Target, an aspartyl/asparaginyl/proline hydroxylase domain-containing protein from unclassified Verrucomicrobiota (possibly one domain of it): MSFLNSNAFTFLYPLEDYWKEIRAEYDAMASSSVKWQEPIHNGKWDVIGFRFLDQDLPENKLRAPITSAICDSIPGIHTYGFSIMKPGCEIHPHVGYSNKVLRGHLGLYSNPHSALKVGEDIRGWKEGEVFVFDDTTLHSAWNRGETTRVILLFDFDKS

Starting binder, a 118-residue nanobody: QVKLEESGGGLVQAGGSLRLSCAASGSTSSIAVSGWFRQAPGKEREFVADIWYSDGSTYYADSVKGRFTIYRDNYKNTVYLQMNSLKPEDTAVYYCNAAAKGTPGGYWGQGTQVTVSS

Predicted structure:
């Protein structure tokens, strides 16, 4: 299974408990997004970063205290931020950087024409739902709908 | 800002050894993790090994455990992959990668071919 059962990761439950508060923090700072710097997309993929590979971005974290507090409590957390796919976004097939970590997504805004493919498995996002996958498996994503897709993206240790 | 250059690939008989090198230049002090992926013809790119700079911990794909060793030389900004007991199944283009602190995503080299003959 390319997607892991989130029930195995009970320390992620606060993300689902407080997803509306996390989304409200995104809403308040949505204009602060920047383009995702990797050239693996068609220019319609943005990010609001809070922590990348153990380096905090404190100005952003101060604007999202609930998101930051919950994510900082995740054991082995390395990276988290809002991942934003504008209408028409295509993220090309790629792999992540390390087998040490798993990647999780919390749905904040989605539509039925957006999806993530990991290996042979395809799924969309649901508001308030967390799922986890191994991003060293080849994966791609798209938003072929008319509304923006927003998730909280986070990387944490497998064990 | 980081450039990666692989070397050390080539043709080797089954059971032989090779050492791949990945030299990093540019903003190398920001690198947090480096590793190797490989891609055989007609297959997807797959993880081989990585090393985390903070504590030196290493992680390997099951298919290479016990045969491959990843290590780094801080003074030369170079990561190595020692490949022993090579099998024809190890034939692939090997890509070095690195990911930097504070920045989403990573950097990739151009790849180096490893061919293991029977």
């Amino acid at each position: 299974m390319s997607f892991l059962n989130s029930n195995a990761f009970t320390f992620l439950y606060p993300l689902e408990d407080y997803w509306k508060e996390i989304r409200a923090e995104y809403d308040a700072m949505a204009s602060s997004s920047v383009k995702w710097q990797e050239p693996i997309h068609n220019g319609k993929w943005d990010v609001i970063g809070f922590r990348f590979l153990d380096q905090d971005l404190p100005e952003n974290k101060l604007r999202a205290p609930i998101t930051s507090a919950i994510c900082d409590s995740i054991p082995g957390i390395h990276t988290y931020g809002f991942s934003i796919m504008k209408p028409g976004c295509e993220i090309h097939p790629h792999v992540g950087y390390s087998n040490k970590v798993l990647r999780g997504h919390l749905g904040l805004y989605s539509n039925p024409h957006s999806a993530l493919k990991v290996g042979e498995d395809i799924r969309g996002w649901k508001e308030g739902e967390v799922f986890v996958f191994d991003d060293t498996t080849l994966h791609s994503a798209w938003n072929r709908g008319e509304t923006t897709r927003v998730i909280l993206l986070f990387d944490f240790d497998k064990s | 800002q980081v450039k990666l250059e692989e070397s050390g690939g080539g043709l080797v008989q089954a059971g032989g050894s090779l050492r791949l090198s990945c030299a990093a230049s540019g903003s190398t002090s920001s690198i947090a993790v480096s590793g190797w992926f490989r891609q055989a013809p007609g297959k997807e790119r797959e993880f081989v090994a990585d090393i985390w700079y903070s504590d030196g911990s290493t992680y390997y794909a099951d298919s290479v455990k016990g045969r491959f060793t990843i290590y780094r030389d801080n003074y030369k900004n170079t990561v190595y992959l020692q490949m022993n007991s090579l099998k024809p199944e190890d034939t692939a283009v090997y890509y070095c990668n690195a990911a930097a602190k504070g920045t989403p995503g990573g950097y990739w080299g151009q790849g180096t071919q490893v061919t293991v003959s029977s």

Numbering runs sequentially along each chain and follows no antibody scheme. All structures and effects on binding here are computed estimates, not measurements.

The target's site is mostly loops, including Trp36 to Glu38, Leu53, Gln55 and Val95 to Lys100, with strand residues such as Phe52, His78 and Val101. The binder's CDR2 loop meets the region around target Ser98, while CDR3 reaches Trp36 to Glu38, Phe52, Gln55 and Tyr97. CDR1 and framework side chains add further packing. Each candidate is one mutation of the running best, initially the starting binder.

## Candidate 1: Gly102Glu

Gly102Glu is predicted to bind far more loosely than the running best. In CDR3, Gly102 makes a backbone-to-backbone hydrogen bond with target Phe52. With glutamate, no reliable binding arrangement emerges, perhaps because such a close approach leaves little room for a side chain.

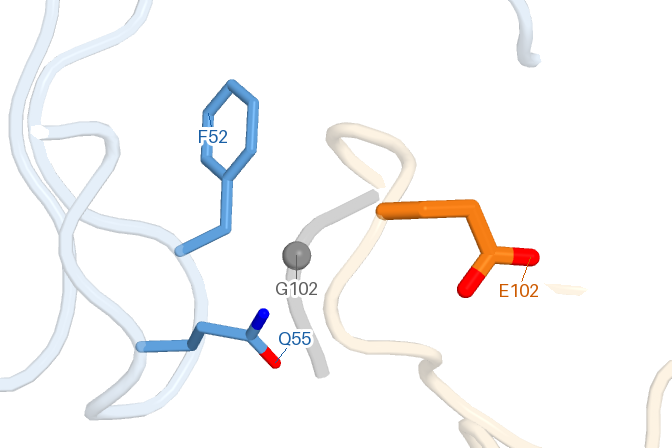
Gly102Glu near target Phe52 and Gln55, with the old side chain gray, the new one orange and target residues blue. Here and below, any dashes link polar atoms that lie close in one sampled model; the text counts only contacts that most of the models share.

## Candidate 2: Thr103Val

Thr103Val leaves the predicted stability of the complex about unchanged. Both residues rest against target Gln37 from CDR3. Valine has threonine's branched shape without its hydroxyl, suggesting that the hydroxyl adds little in this design. Threonine stays.

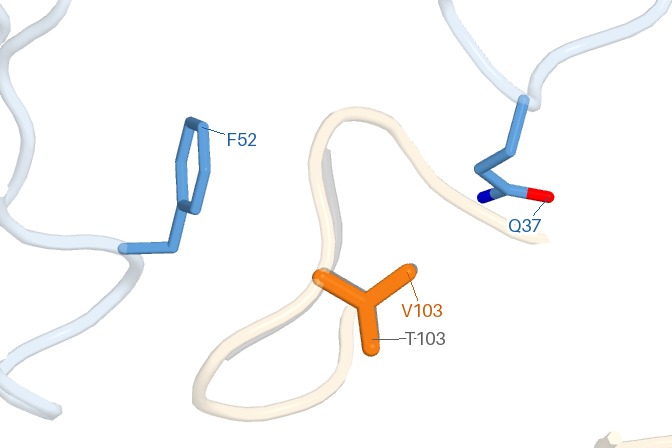
Thr103Val with target Gln37 and Phe52.

## Candidate 3: Asn97Leu

Against the running best, Asn97Leu is predicted to bind more strongly. At the base of CDR3, asparagine only grazes target Tyr97, whereas leucine packs against it. A nonpolar side chain plausibly suits that aromatic ring better. Binder Tyr107 also gains a hydrogen bond to target Gln37, and the mutation is carried forward.

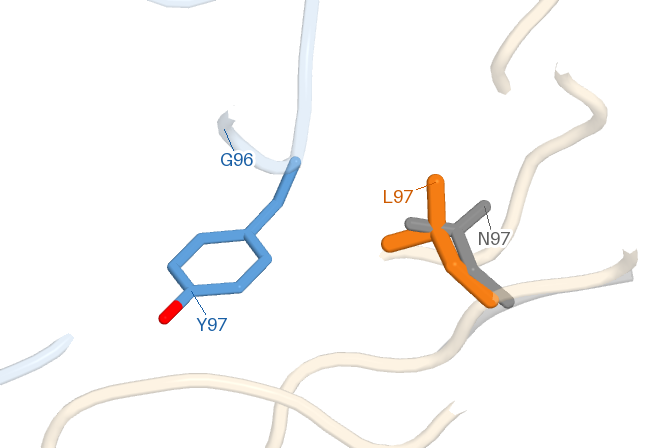
Asn97Leu beside target Gly96 and Tyr97.

## Candidate 4: Gly105Asn

If we introduce Gly105Asn, we expect much looser binding. This CDR3 glycine lightly brushes target Trp36 and Glu38. Asparagine packs against target Gln37 and hydrogen bonds to it, but binder Thr103 and Tyr107 lose their contacts with that residue. The loop may need glycine's backbone freedom, so we keep it.

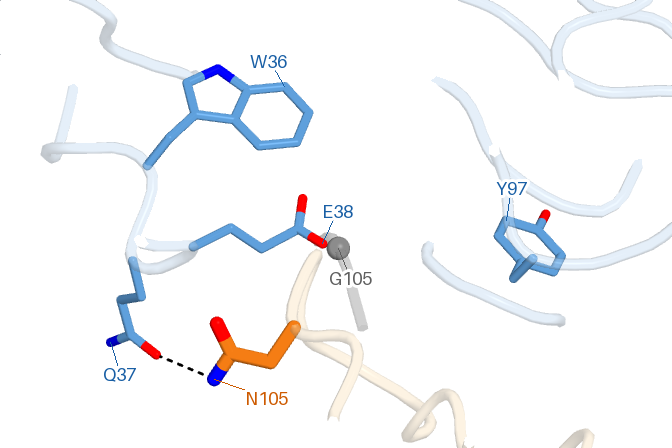
Gly105Asn with target Trp36, Gln37, Glu38 and Tyr97.

## Candidate 5: Trp52Tyr

Trp52Tyr sharply reduces predicted affinity. In CDR2, Trp52 touches target Leu53, His78, Ser98, Lys100 and Val101, and hydrogen bonds to Ser98. The tyrosine variant cannot be placed with confidence. Its single ring probably cannot span the same surface, and tryptophan remains.

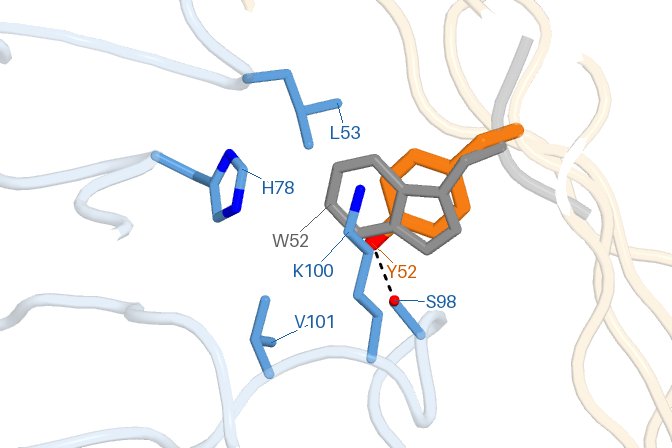
Trp52Tyr among target Leu53, His78, Ser98, Lys100 and Val101.

## Candidate 6: Gly102Ala

With Gly102Ala, modelled binding is far looser than for the running best. Alanine preserves the backbone hydrogen bond with target Phe52 and adds packing on Gln55, so the contacts do not explain the loss. CDR3 may adopt a backbone shape here that is comfortable only for glycine.

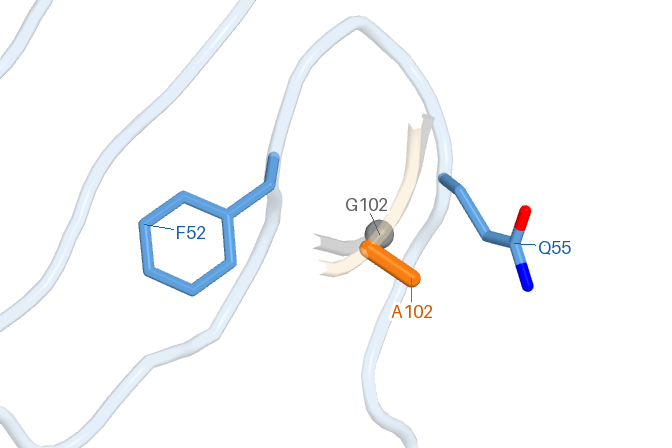
Gly102Ala near target Phe52 and Gln55.

## Candidate 7: Leu97Trp

The computed outcome of Leu97Trp is a greatly destabilized complex. Leucine lies against target Tyr97, while tryptophan yields no dependable placement of the binder. Since leucine outperforms both asparagine and tryptophan, this space seems to suit a nonpolar group of moderate size.

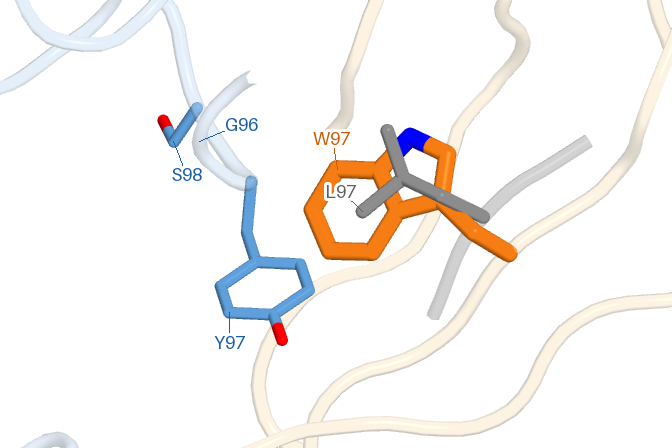
Leu97Trp beside target Gly96, Tyr97 and Ser98.

## Candidate 8: Gly102Met

Compared with the running best, Gly102Met gives much weaker predicted binding. Glycine pairs with the backbone of target Phe52, but with methionine the arrangement of the complex is uncertain. Charged, small and flexible nonpolar replacements all fare badly, which suggests that the problem is having a side chain at all.

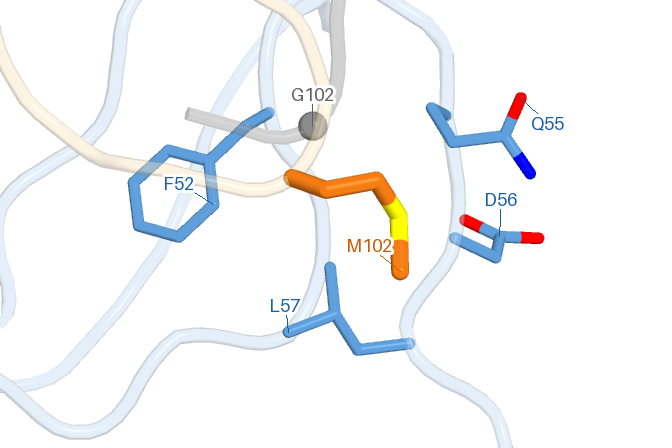
Gly102Met with target Phe52, Gln55, Asp56 and Leu57.

## Candidate 9: Pro104Phe

On introducing Pro104Phe, we see far looser modelled binding. Proline in CDR3 sits against target Trp36 and Phe52. Phenylalanine keeps both, reaches target Val47, Gly49, Thr79 and Tyr80, and adds a backbone hydrogen bond to Trp36. However, binder Gly102 loses its bond with target Phe52. The extra packing may come at the cost of the loop's shape, and proline stays.

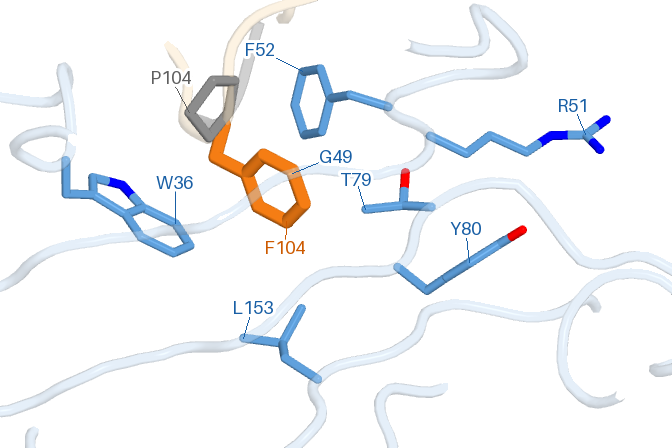
Pro104Phe among target residues including Trp36, Gly49, Phe52, Thr79 and Tyr80.

## Candidate 10: Asp50Leu

We class Asp50Leu as strongly affinity-reducing in the prediction. Asp50 in CDR2 hydrogen bonds to target Ser98 and the backbone of Asn99. Leucine is of roughly similar shape, but its side chain cannot accept hydrogen bonds, which may be why no convincing complex is found.

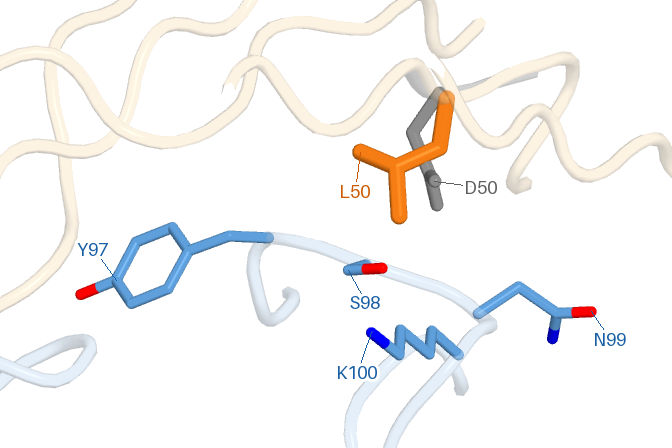
The Asp50Leu variant laid onto the earlier design's pose, with target Tyr97, Ser98, Asn99 and Lys100.

## Candidate 11: Lys101His

Lys101His is expected to bind more loosely than the running best. Histidine retains this CDR3 lysine's packing against target Gln55 and adds a hydrogen bond to the backbone of target Leu53. These contacts leave the decline unexplained, and lysine is kept.

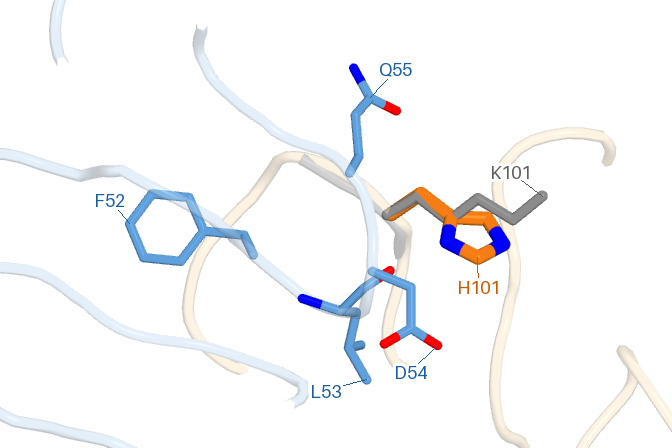
Lys101His beside target Phe52, Leu53, Asp54 and Gln55.

## Candidate 12: Gly106Ile

Gly106Ile destabilizes the modelled complex. This CDR3 position trades a backbone hydrogen bond to target Glu38 for packing against target Tyr97. Binder Thr103 and Tyr107 also lose their contacts with target Gln37. The new nonpolar contact apparently does not repay the lost hydrogen bonds.

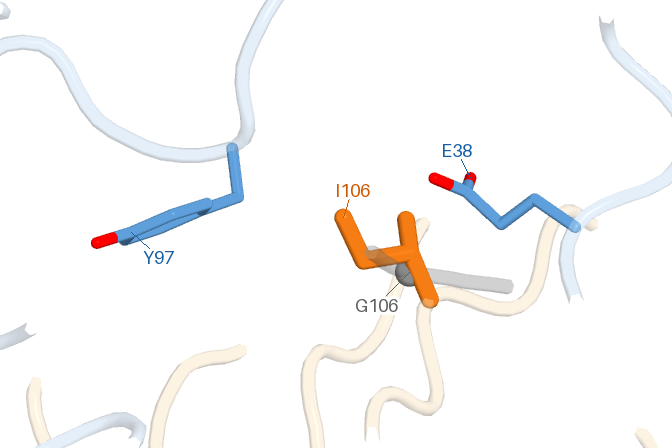
Gly106Ile with target Glu38 and Tyr97.

## Candidate 13: Lys101Arg

Relative to the running best, Lys101Arg is far weaker in predicted binding. Lysine lies against target Gln55, whereas the arginine variant has no trustworthy fit. Positive charge alone is evidently not enough. Taken with histidine, this suggests that the position prefers a slender chain to a broad, flat group.

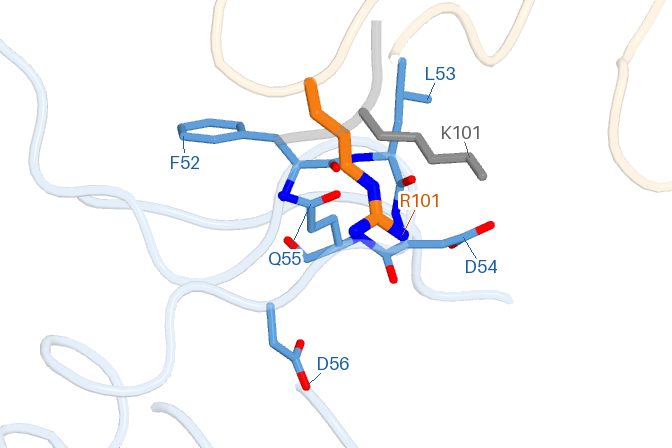
The Lys101Arg variant laid onto the earlier design's pose, with target Phe52 through Asp56.

## Candidate 14: Gly106Thr

If we introduce Gly106Thr, we expect tighter binding, and it becomes the running best. Unlike isoleucine, threonine preserves the backbone hydrogen bond to target Glu38, although binder Thr103 again stops packing against target Gln37. A small branched residue might steady the loop without displacing it, but the contacts do not clearly account for the gain.

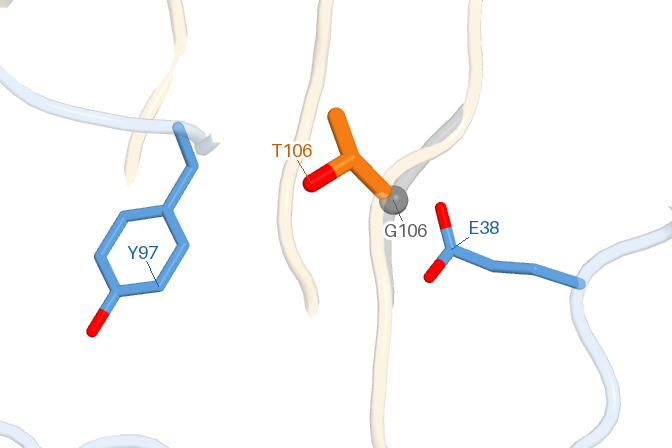
Gly106Thr with target Glu38 and Tyr97.

## Candidate 15: Pro104Lys

Pro104Lys greatly lowers computed affinity. Proline's packing on target Trp36 and Phe52 disappears, and lysine finds no lasting partner. Binder Gly102 gains a backbone hydrogen bond to target Gln55, binder Thr103 meets target Phe52, and binder Val33 leaves target Leu53. As with phenylalanine, the rearrangement suggests that proline's rigid ring organizes CDR3.

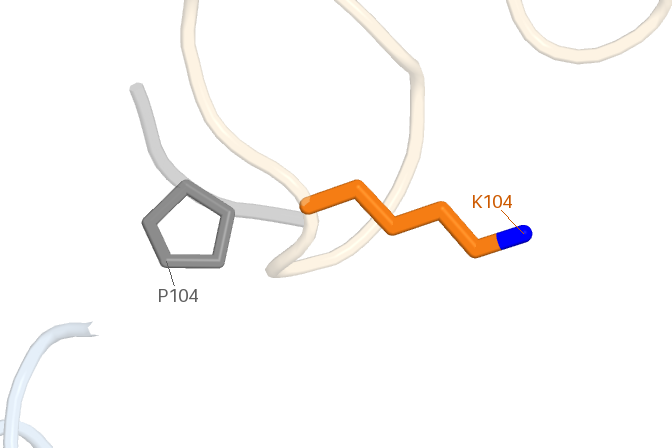
Pro104Lys, with the old binder laid onto the new pose and no target residue close enough to draw.

## The resulting design

The best design overall is Asn97Leu/Gly106Thr: QVKLEESGGGLVQAGGSLRLSCAASGSTSSIAVSGWFRQAPGKEREFVADIWYSDGSTYYADSVKGRFTIYRDNYKNTVYLQMNSLKPEDTAVYYCLAAAKGTPGTYWGQGTQVTVSS

It is predicted to bind far better than the starting binder, and its interface is modelled with confidence. Binder Thr103 and Tyr107 both hydrogen bond to target Gln37.

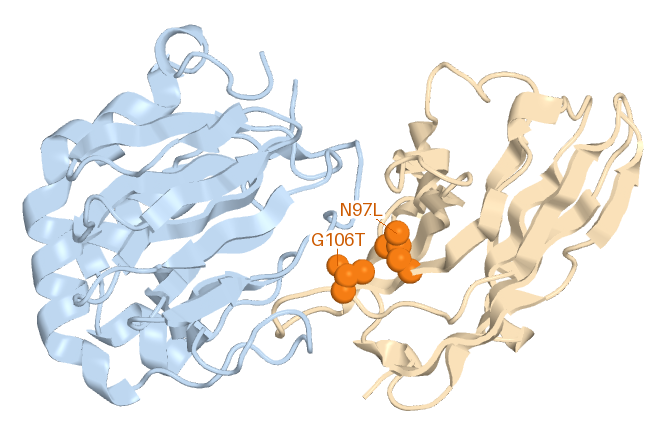
The whole final complex, with the target pale blue, the binder pale orange and the Asn97Leu/Gly106Thr side chains as orange spheres.

For this target, the predictions favor a CDR2 with a large aromatic ring system at Trp52 and a hydrogen bond acceptor at Asp50, both engaging the region around target Ser98. In CDR3, they favor a medium-sized nonpolar Leu97 against target Tyr97, and a small polar Thr106 that keeps its backbone bond to target Glu38.

Elsewhere in CDR3, shape appears to matter most. The predictions prefer Lys101 against target Gln55, Gly102 paired with the backbone of target Phe52, Pro104 on target Trp36 and Phe52, and glycine at binder position 105. Binder position 103 tolerates valine, at least in the starting design. They disfavor side chains at binder positions 102 and 105, excess bulk at 97, and replacing Pro104. A new contact is no sure gain, especially when an existing hydrogen bond is lost with it.